Interviewer: The target is a Helicobacter toxin of the death-on-curing family, from a type II toxin-antitoxin system, or possibly one domain of it. The binder is a nanobody, numbered sequentially rather than by an antibody scheme.

Target: MIYINIGEVIDIHNEILELTGGLKGINPTSIGYLGSVLEHIKNDDYYPTFESKMAHLFFSCVKFHPFPDGNKRTAVYLCMHFFFINEKEIIDKLEEKLEKLVLDVAEDKISKDELRTIFKNFSIKVNQKYENKNTHNTTAHKRL

Starting nanobody: EVQLVESGGGLVQAGGSLRLSCVASGIDLSDVTLAWYRQPPGNERDWVATIRSDKTDYADSVKGRFTVSRDNAKNTLYLQMNSLEPEDTATYYCWDKYIDIWGQGTLVTVSS

Folding the sequences together gives this model.
Amino acid sequence: MIYINIGEVIDIHNEILELTGGLKGINPTSIGYLGSVLEHIKNDDYYPTFESKMAHLFFSCVKFHPFPDGNKRTAVYLCMHFFFINEKEIIDKLEEKLEKLVLDVAEDKISKDELRTIFKNFSIKVNQKYENKNTHNTTAHKRL
Amino acid sequence: EVQLVESGGGLVQAGGSLRLSCVASGIDLSDVTLAWYRQPPGNERDWVATIRSDKTDYADSVKGRFTVSRDNAKNTLYLQMNSLEPEDTATYYCWDKYIDIWGQGTLVTVSS
């Protein structure tokens, strides 16, 4: 498992503001809370799966508001980055799906439990072919 | 491949009941927001019911007659349809909100 540090979060946010504009700056208390989240998700006793770590990080970035602007967009790109650095295969149109999801998190429409399952589903898994008995049937394929 | 597959449709007399199933492969349906839609012949797809976590919501036209539920162990969404009316005739689809996929549909025909 490869983890994001708080400097990478700040770098991602700065890049977003360069592209989109908005108020620069950091809320020192909220950024400290997000820094603690980045350490807490390393503890497998509380966050045993990739999707549980991701759900906590995404939810926390939205809810703690560590920046004056760009919190939702930052949460989206943090998640995309976390998938990428851990070499996860991902569902098509991940960015569009995360943009819909982040709005619903901000509006309190989604729990962390639902987020965990959604993030599990955003990871495309390799289908195991070695146990299939071929009797002329076509079966659903999992993508590699 | 990620799929949703509806089943349980058929021909039923007015006043009858059917239970539809939607089974997922390649994704976990636990706790996620899922919905049933229906498309009457020659018409647009209409929302029927939504389940999210432990909450359900229904279109006014089906309240009290239809019940949406989920069995996490079987990775299956259900629609129990009671007191069926000819106006309930449609192809019924399940939908996963965040994956944004639809099943192929199952036809329900309610005869008078």

Where does it sit?

Designer: Mainly against helices. Its CDR1 loop meets target Glu114, Thr117, Lys120 and Asn121, while CDR3 reaches target Asp104 and a hydrophobic patch including Leu101 and Ile118. All structures and binding changes here are computed, not measured.

Interviewer: Each step alters the nanobody, starting from the best design so far. Tyr98 in CDR3 lies on that patch and hydrogen-bonds to target Asp104. Does tyrosine 98 to lysine leave predicted binding unchanged?

Designer: No, it falls sharply, and no reliable pose emerges. Lysine probably cannot replace a ring among hydrophobic side chains.

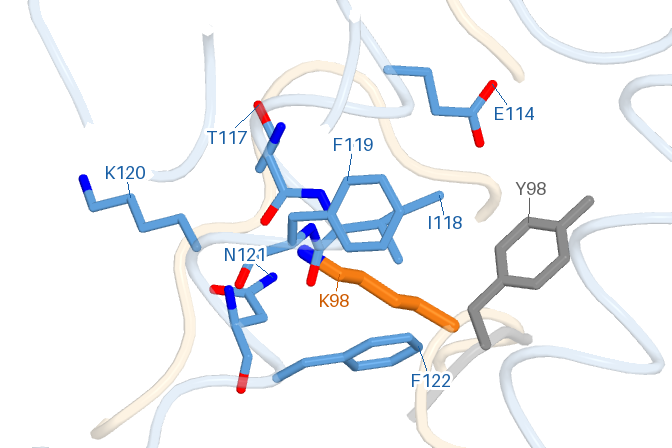
Tyrosine 98 to lysine, overlaid on the earlier pose near target Ile118 and Phe122, with the old side chain gray, the new orange and target residues blue. Each close-up shows one of several predicted models, with close polar atoms joined by dashes; some don't hold up in repeat predictions, and the text doesn't count them.

Interviewer: Thr33 in CDR1 hydrogen-bonds to target Glu114 through backbone and side chain; Asp100 in CDR3 has no steady partner. Would you keep threonine 33 to leucine with aspartate 100 to tyrosine?

Designer: Drop it; predicted binding suffers badly and the pose is uncertain. Leucine lacks threonine's hydroxyl, but either substitution could be responsible.

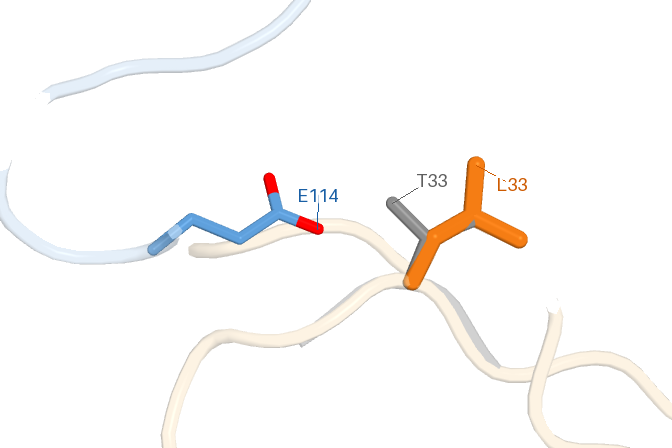
Threonine 33 to leucine, overlaid on the earlier pose beside target Glu114.

Interviewer: Does aspartate 100 to leucine alone, at that unpartnered position, gain or lose affinity?

Designer: It loses a great deal of predicted affinity, with no dependable pose. The contacts don't explain it; aspartate may support the loop's shape or suit nearby target lysines.

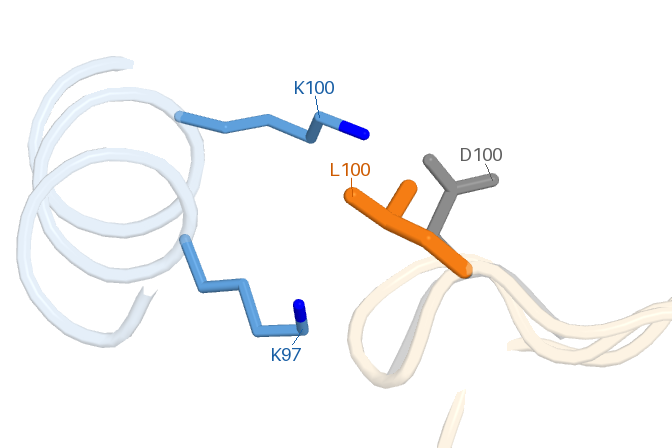
Aspartate 100 to leucine, overlaid on the earlier pose near target Lys97 and Lys100.

Interviewer: In CDR1, Asp28 forms a salt bridge with target Lys120, and both it and Val32 rest on target Thr117. Would aspartate 28 to threonine with valine 32 to lysine tighten or loosen the grip?

Designer: Loosen it greatly, in the prediction, leaving the placement unclear. Losing the charge pair or crowding the helix with lysine could each do that.

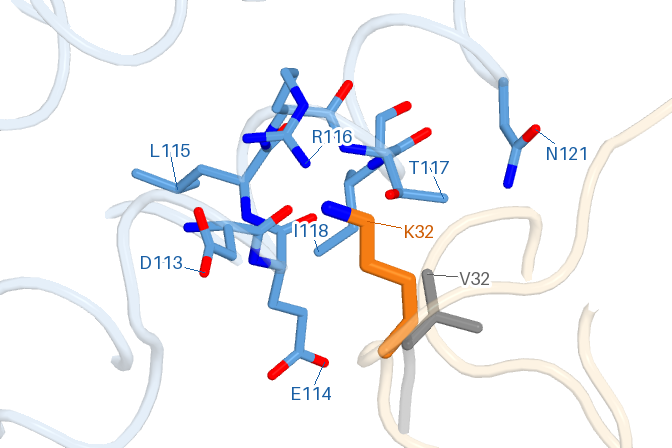
Valine 32 to lysine, overlaid on the earlier pose near target Glu114 and Thr117.

Interviewer: In CDR3, Ile99 touches target Ile91, Asn121 and Phe122, while Ile101 has no stable contact. Does isoleucine 99 to valine with isoleucine 101 to leucine leave binding unchanged?

Designer: No, predicted binding goes up, and both carry forward. The pose shifts: Val99 retains target Ile91, the binder's Leu101 remains unpartnered, and its Ile27 gains target Ile124. The smaller valine may allow better seating, though the substitutions aren't separated.

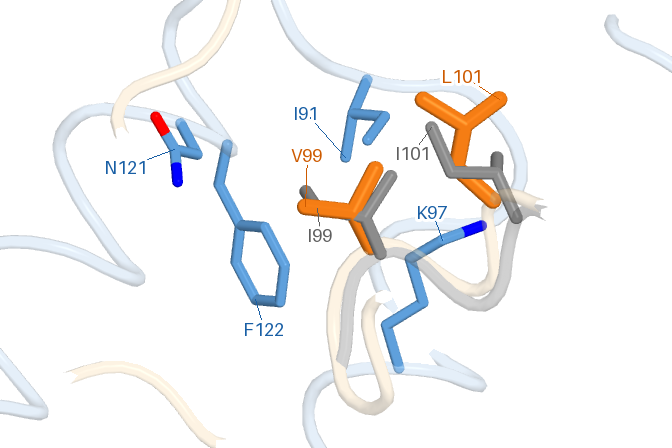
Isoleucine 99 to valine and isoleucine 101 to leucine, with target Ile91, Asn121 and Phe122.

Interviewer: Asp31 in CDR1 grazes target Glu114, which Thr33 hydrogen-bonds. Keep or drop aspartate 31 to arginine with threonine 33 to serine?

Designer: Drop it; modelled binding is far weaker, with no trustworthy pose. That is hard to explain, since serine retains a hydroxyl and arginine might suit this acidic spot.

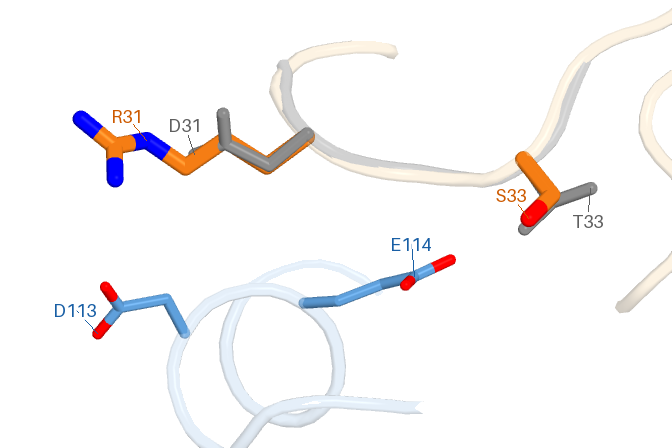
Aspartate 31 to arginine and threonine 33 to serine, overlaid on the earlier pose near target Asp113 and Glu114.

Interviewer: At that same contact with target Glu114, does threonine 33 to tyrosine gain or lose affinity?

Designer: Neither; predicted affinity is about conserved, so threonine stays. Only the backbone bond survives, but the binder's Arg52 forms a salt bridge with that glutamate, perhaps compensating.

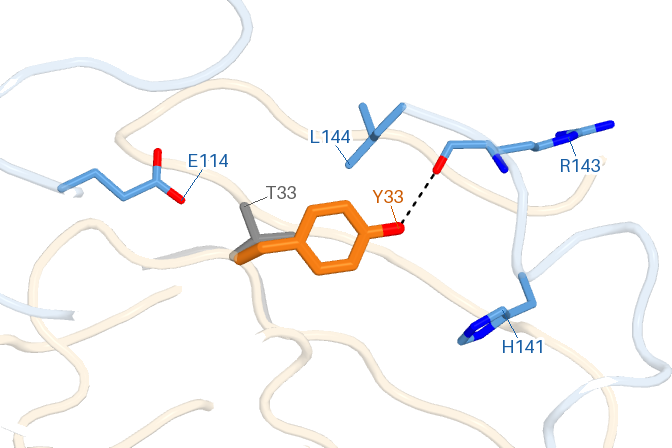
Threonine 33 to tyrosine, with target Glu114 and Arg143.

Interviewer: Gly26 in CDR1 brushes target Ile124, and Tyr98 occupies the hydrophobic patch. Would glycine 26 to histidine with tyrosine 98 to tryptophan tighten the grip or loosen it?

Designer: Neither, the prediction suggests, so neither is adopted. His26 stays peripheral. Trp98 covers the patch and trades the bond to target Asp104 for a backbone bond with target Lys97. Another large ring seems acceptable.

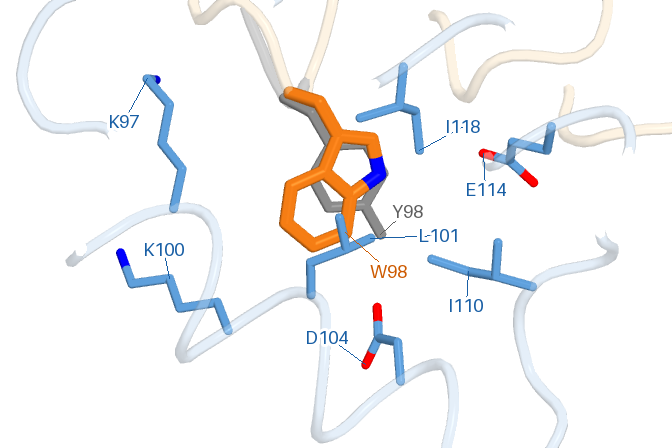
Tyrosine 98 to tryptophan, with target Leu101, Asp104, Ile110 and Ile118.

Interviewer: Gly26 and Asp31 only skim target Ile124 and Glu114, respectively. Does glycine 26 to tyrosine with aspartate 31 to histidine leave predicted binding unchanged?

Designer: Yes, essentially, and we keep the earlier design. Tyr26 hardly reaches the target, while His31 leans on target Asp113 and Glu114, apparently to little benefit.

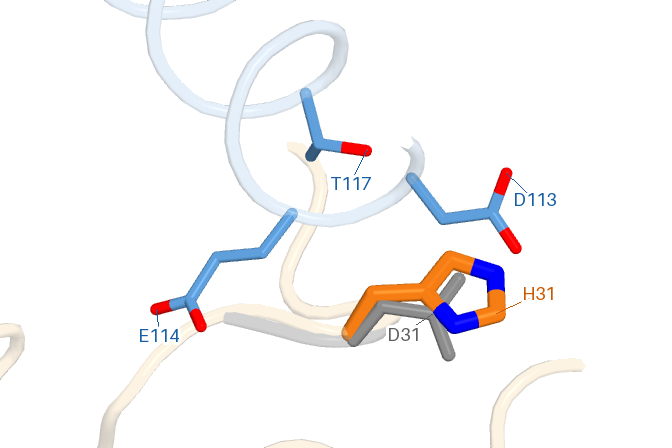
Aspartate 31 to histidine, with target Asp113, Glu114 and Thr117.

Interviewer: Thr50 in CDR2 makes no lasting contact. Would you keep threonine 50 to phenylalanine?

Designer: Keep it; predicted binding improves. The ring meets Arg143 and Leu144 at the target's C-terminal tail, and framework Tyr37 picks up target Thr138. Phenylalanine probably offers the tail a hydrophobic surface beyond threonine's reach.

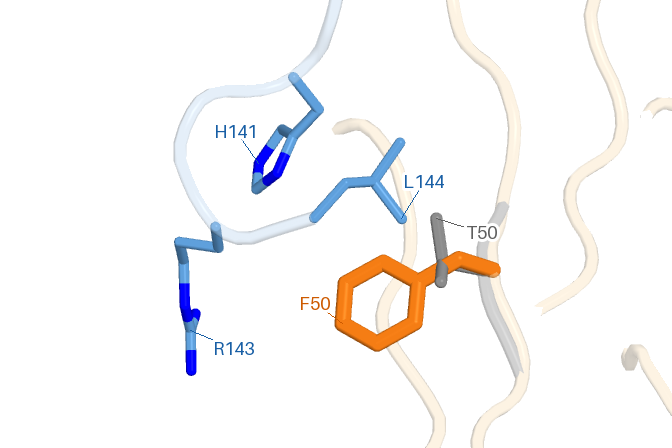
Threonine 50 to phenylalanine, with target His141, Arg143 and Leu144.

Interviewer: Asp31 sits at the fringe of target Asp113 and Glu114. Does aspartate 31 to asparagine gain or lose affinity?

Designer: Neither, as modelled, so aspartate remains. Asparagine makes the same glancing contact, suggesting the negative charge costs little.

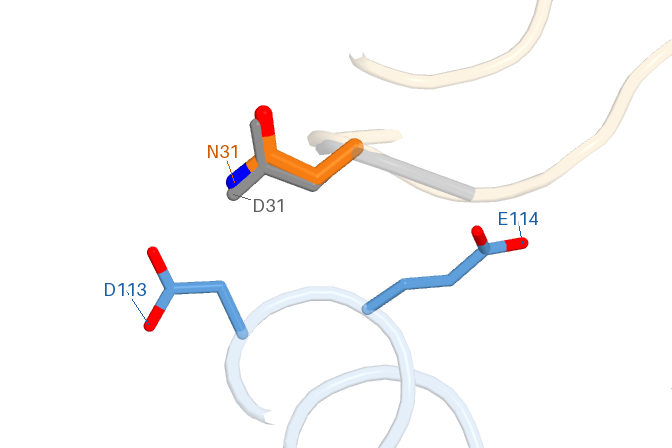
Aspartate 31 to asparagine, with target Asp113 and Glu114.

Interviewer: Val99 now rests against target Ile91 and Asn121. Would valine 99 to leucine tighten or loosen the grip?

Designer: It is expected to loosen it, so valine stays. Leucine gains target Phe122 but gives up Ile91. A compact side chain seems to fit better.

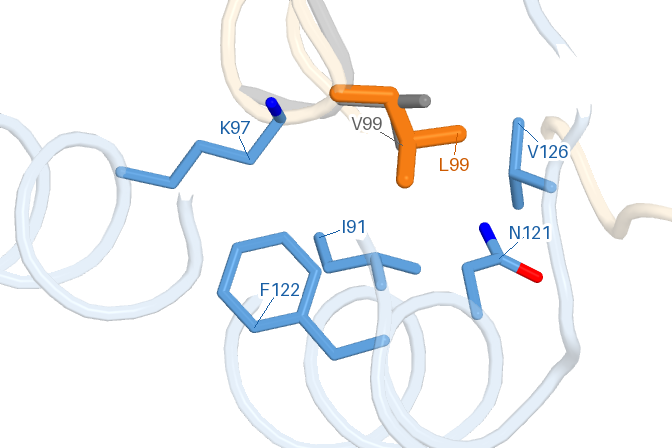
Valine 99 to leucine, with target Ile91, Asn121 and Phe122.

Interviewer: Gly26 grazes target Ile124, and Arg52 in CDR2 lightly touches target Lys109 and Arg143. Does glycine 26 to leucine with arginine 52 to glutamine leave binding unchanged?

Designer: No, computed binding rises, and both carry forward. Leu26 remains marginal, while Gln52 hydrogen-bonds to target Glu114, Arg143 and the backbone of Lys109. The binder's Trp47 and Phe50 extend their hold on the tail, though its Tyr37 loses target Thr138 and its Lys55 nears the like-charged target Arg143. A neutral amide plausibly suits these mixed charges, but its effect isn't isolated.

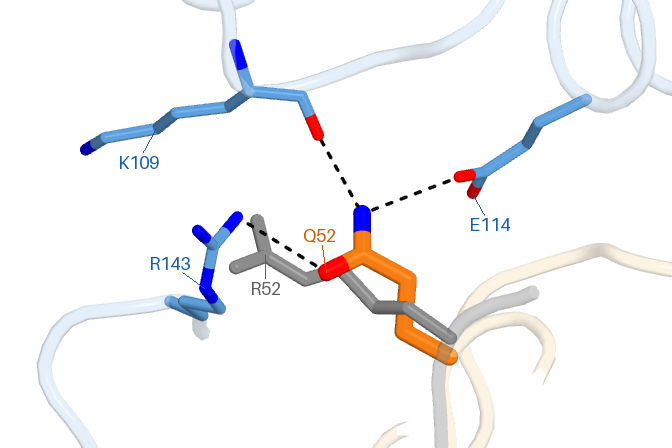
Arginine 52 to glutamine, with target Lys109, Glu114 and Arg143.

Interviewer: Tyr98 bonds to target Asp104; Val99 touches target Ile91 and bonds through its backbone to target Gln128. Keep or drop tyrosine 98 to phenylalanine with valine 99 to asparagine?

Designer: Drop it; predicted binding suffers heavily. Phe98 still finds hydrophobic partners but loses target Asp104, as does the binder's Lys97, which had a salt bridge there. Asn99 holds nothing steadily. The missing hydroxyl and the polar replacement for valine could both contribute.

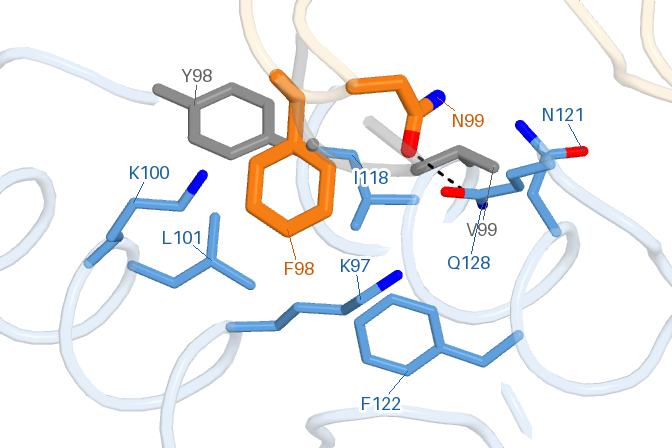
Tyrosine 98 to phenylalanine and valine 99 to asparagine, with target Leu101, Ile118 and Phe122.

Interviewer: Tyr98 sits in its patch, and Asp100 now brushes target Lys97, Lys100 and Gln128. Does tyrosine 98 to arginine with aspartate 100 to arginine gain or lose affinity?

Designer: It loses much of its predicted affinity, and the pose is unresolved. Positive charges probably suit neither the hydrophobic patch nor the neighboring lysines.

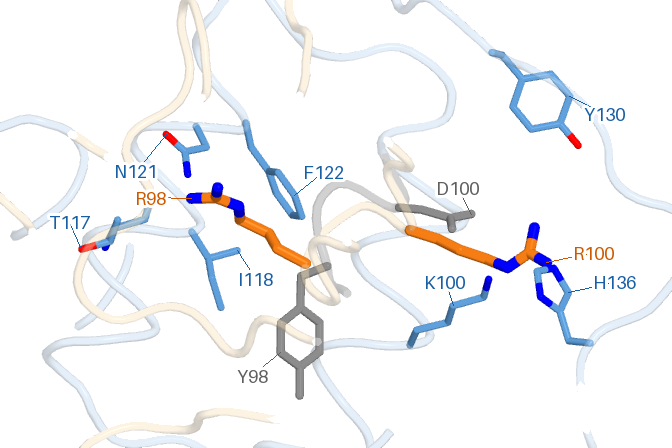
Tyrosine 98 to arginine and aspartate 100 to arginine, overlaid on the earlier pose near target Lys100 and Ile118.

Interviewer: Asp57 in CDR2 hydrogen-bonds to target His141, and the binder's Leu101 now lies against target Gln128. Would aspartate 57 to asparagine with leucine 101 to aspartate tighten or loosen the grip?

Designer: Loosen it, by the prediction, so they are set aside. Neither new residue keeps a partner, the pose moves, and other contacts with the tail and target Thr117 disappear. Either substitution might unseat the binder.

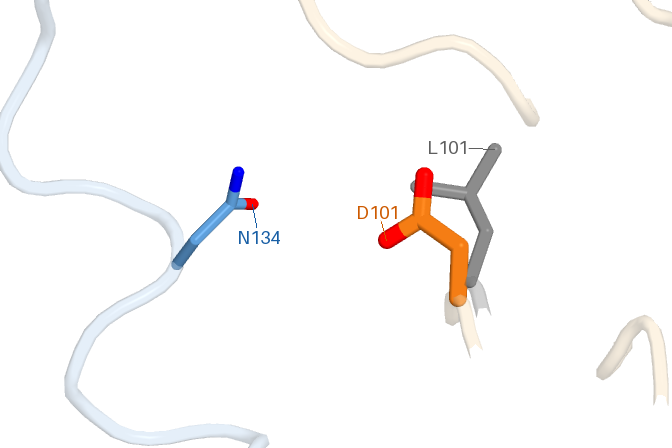
Leucine 101 to aspartate, with target Asn134.

Interviewer: Asp28 still pairs with target Lys120, and Val32 touches target Thr117. Does aspartate 28 to asparagine with valine 32 to lysine leave binding unchanged?

Designer: No, predicted binding plunges, with no credible pose. As before, the acid disappears just as lysine arrives, so their effects can't be separated.

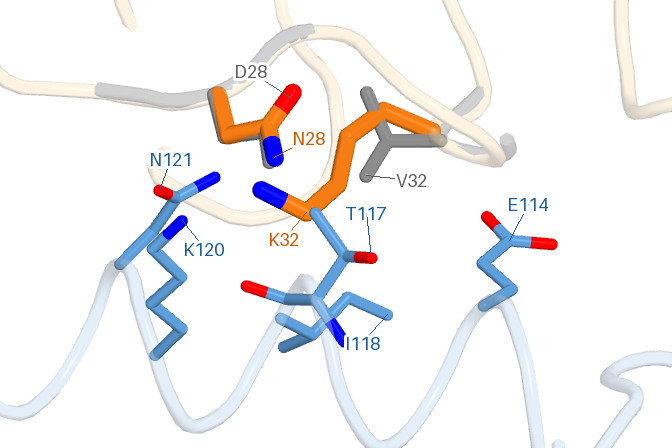
Aspartate 28 to asparagine and valine 32 to lysine, overlaid on the earlier pose near target Thr117 and Lys120.

Interviewer: Asp31 skims target Asp113, Glu114 and Thr117. Keep or drop aspartate 31 to phenylalanine?

Designer: Either way; predicted binding hardly shifts, so aspartate stays. The ring lies against the acidic pair, which probably offers little hydrophobic reward.

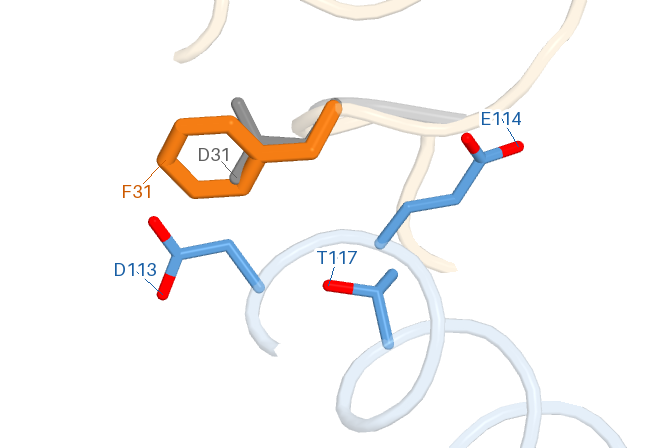
Aspartate 31 to phenylalanine, with target Asp113, Glu114 and Thr117.

Interviewer: Which design comes out best overall?

Designer: The one carrying Leu26, Phe50, Gln52, Val99 and Leu101. It is predicted to bind far better than the start, with a confidently modelled interface.

Final nanobody: EVQLVESGGGLVQAGGSLRLSCVASLIDLSDVTLAWYRQPPGNERDWVAFIQSDKTDYADSVKGRFTVSRDNAKNTLYLQMNSLEPEDTATYYCWDKYVDLWGQGTLVTVSS

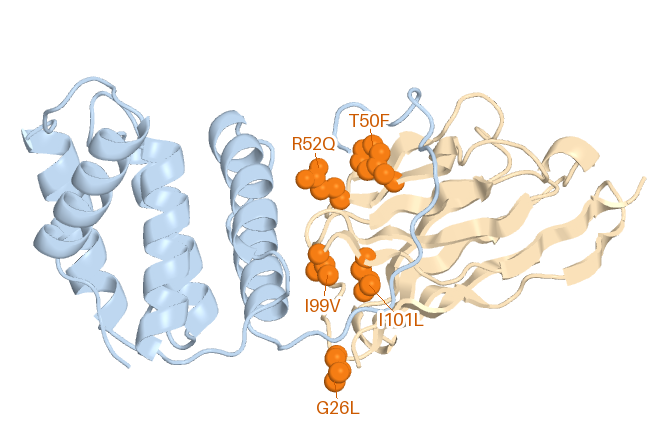
The final complex, with the target pale blue, the binder pale orange and side chains differing from the start as orange spheres.

Interviewer: What does this target want from a binder?

Designer: The predictions favor a large aromatic at binder position 98, over target Leu101, Ile110 and Ile118, with tyrosine also bonding to target Asp104. They favor compact valine at 99, phenylalanine at 50 against the tail and, less certainly, neutral glutamine at 52.

They also support retaining the binder's Asp28 opposite target Lys120, its Val32 and Thr33 along the helix, its Asp57 and Leu101, and its Lys97 and Asp100, though the evidence for most is indirect. Positions 26 and 31 accept varied side chains. Avoid positive charge at 98, leucine at 99 or 100, and, judging only from paired substitutions, arginine at 31 or lysine at 32.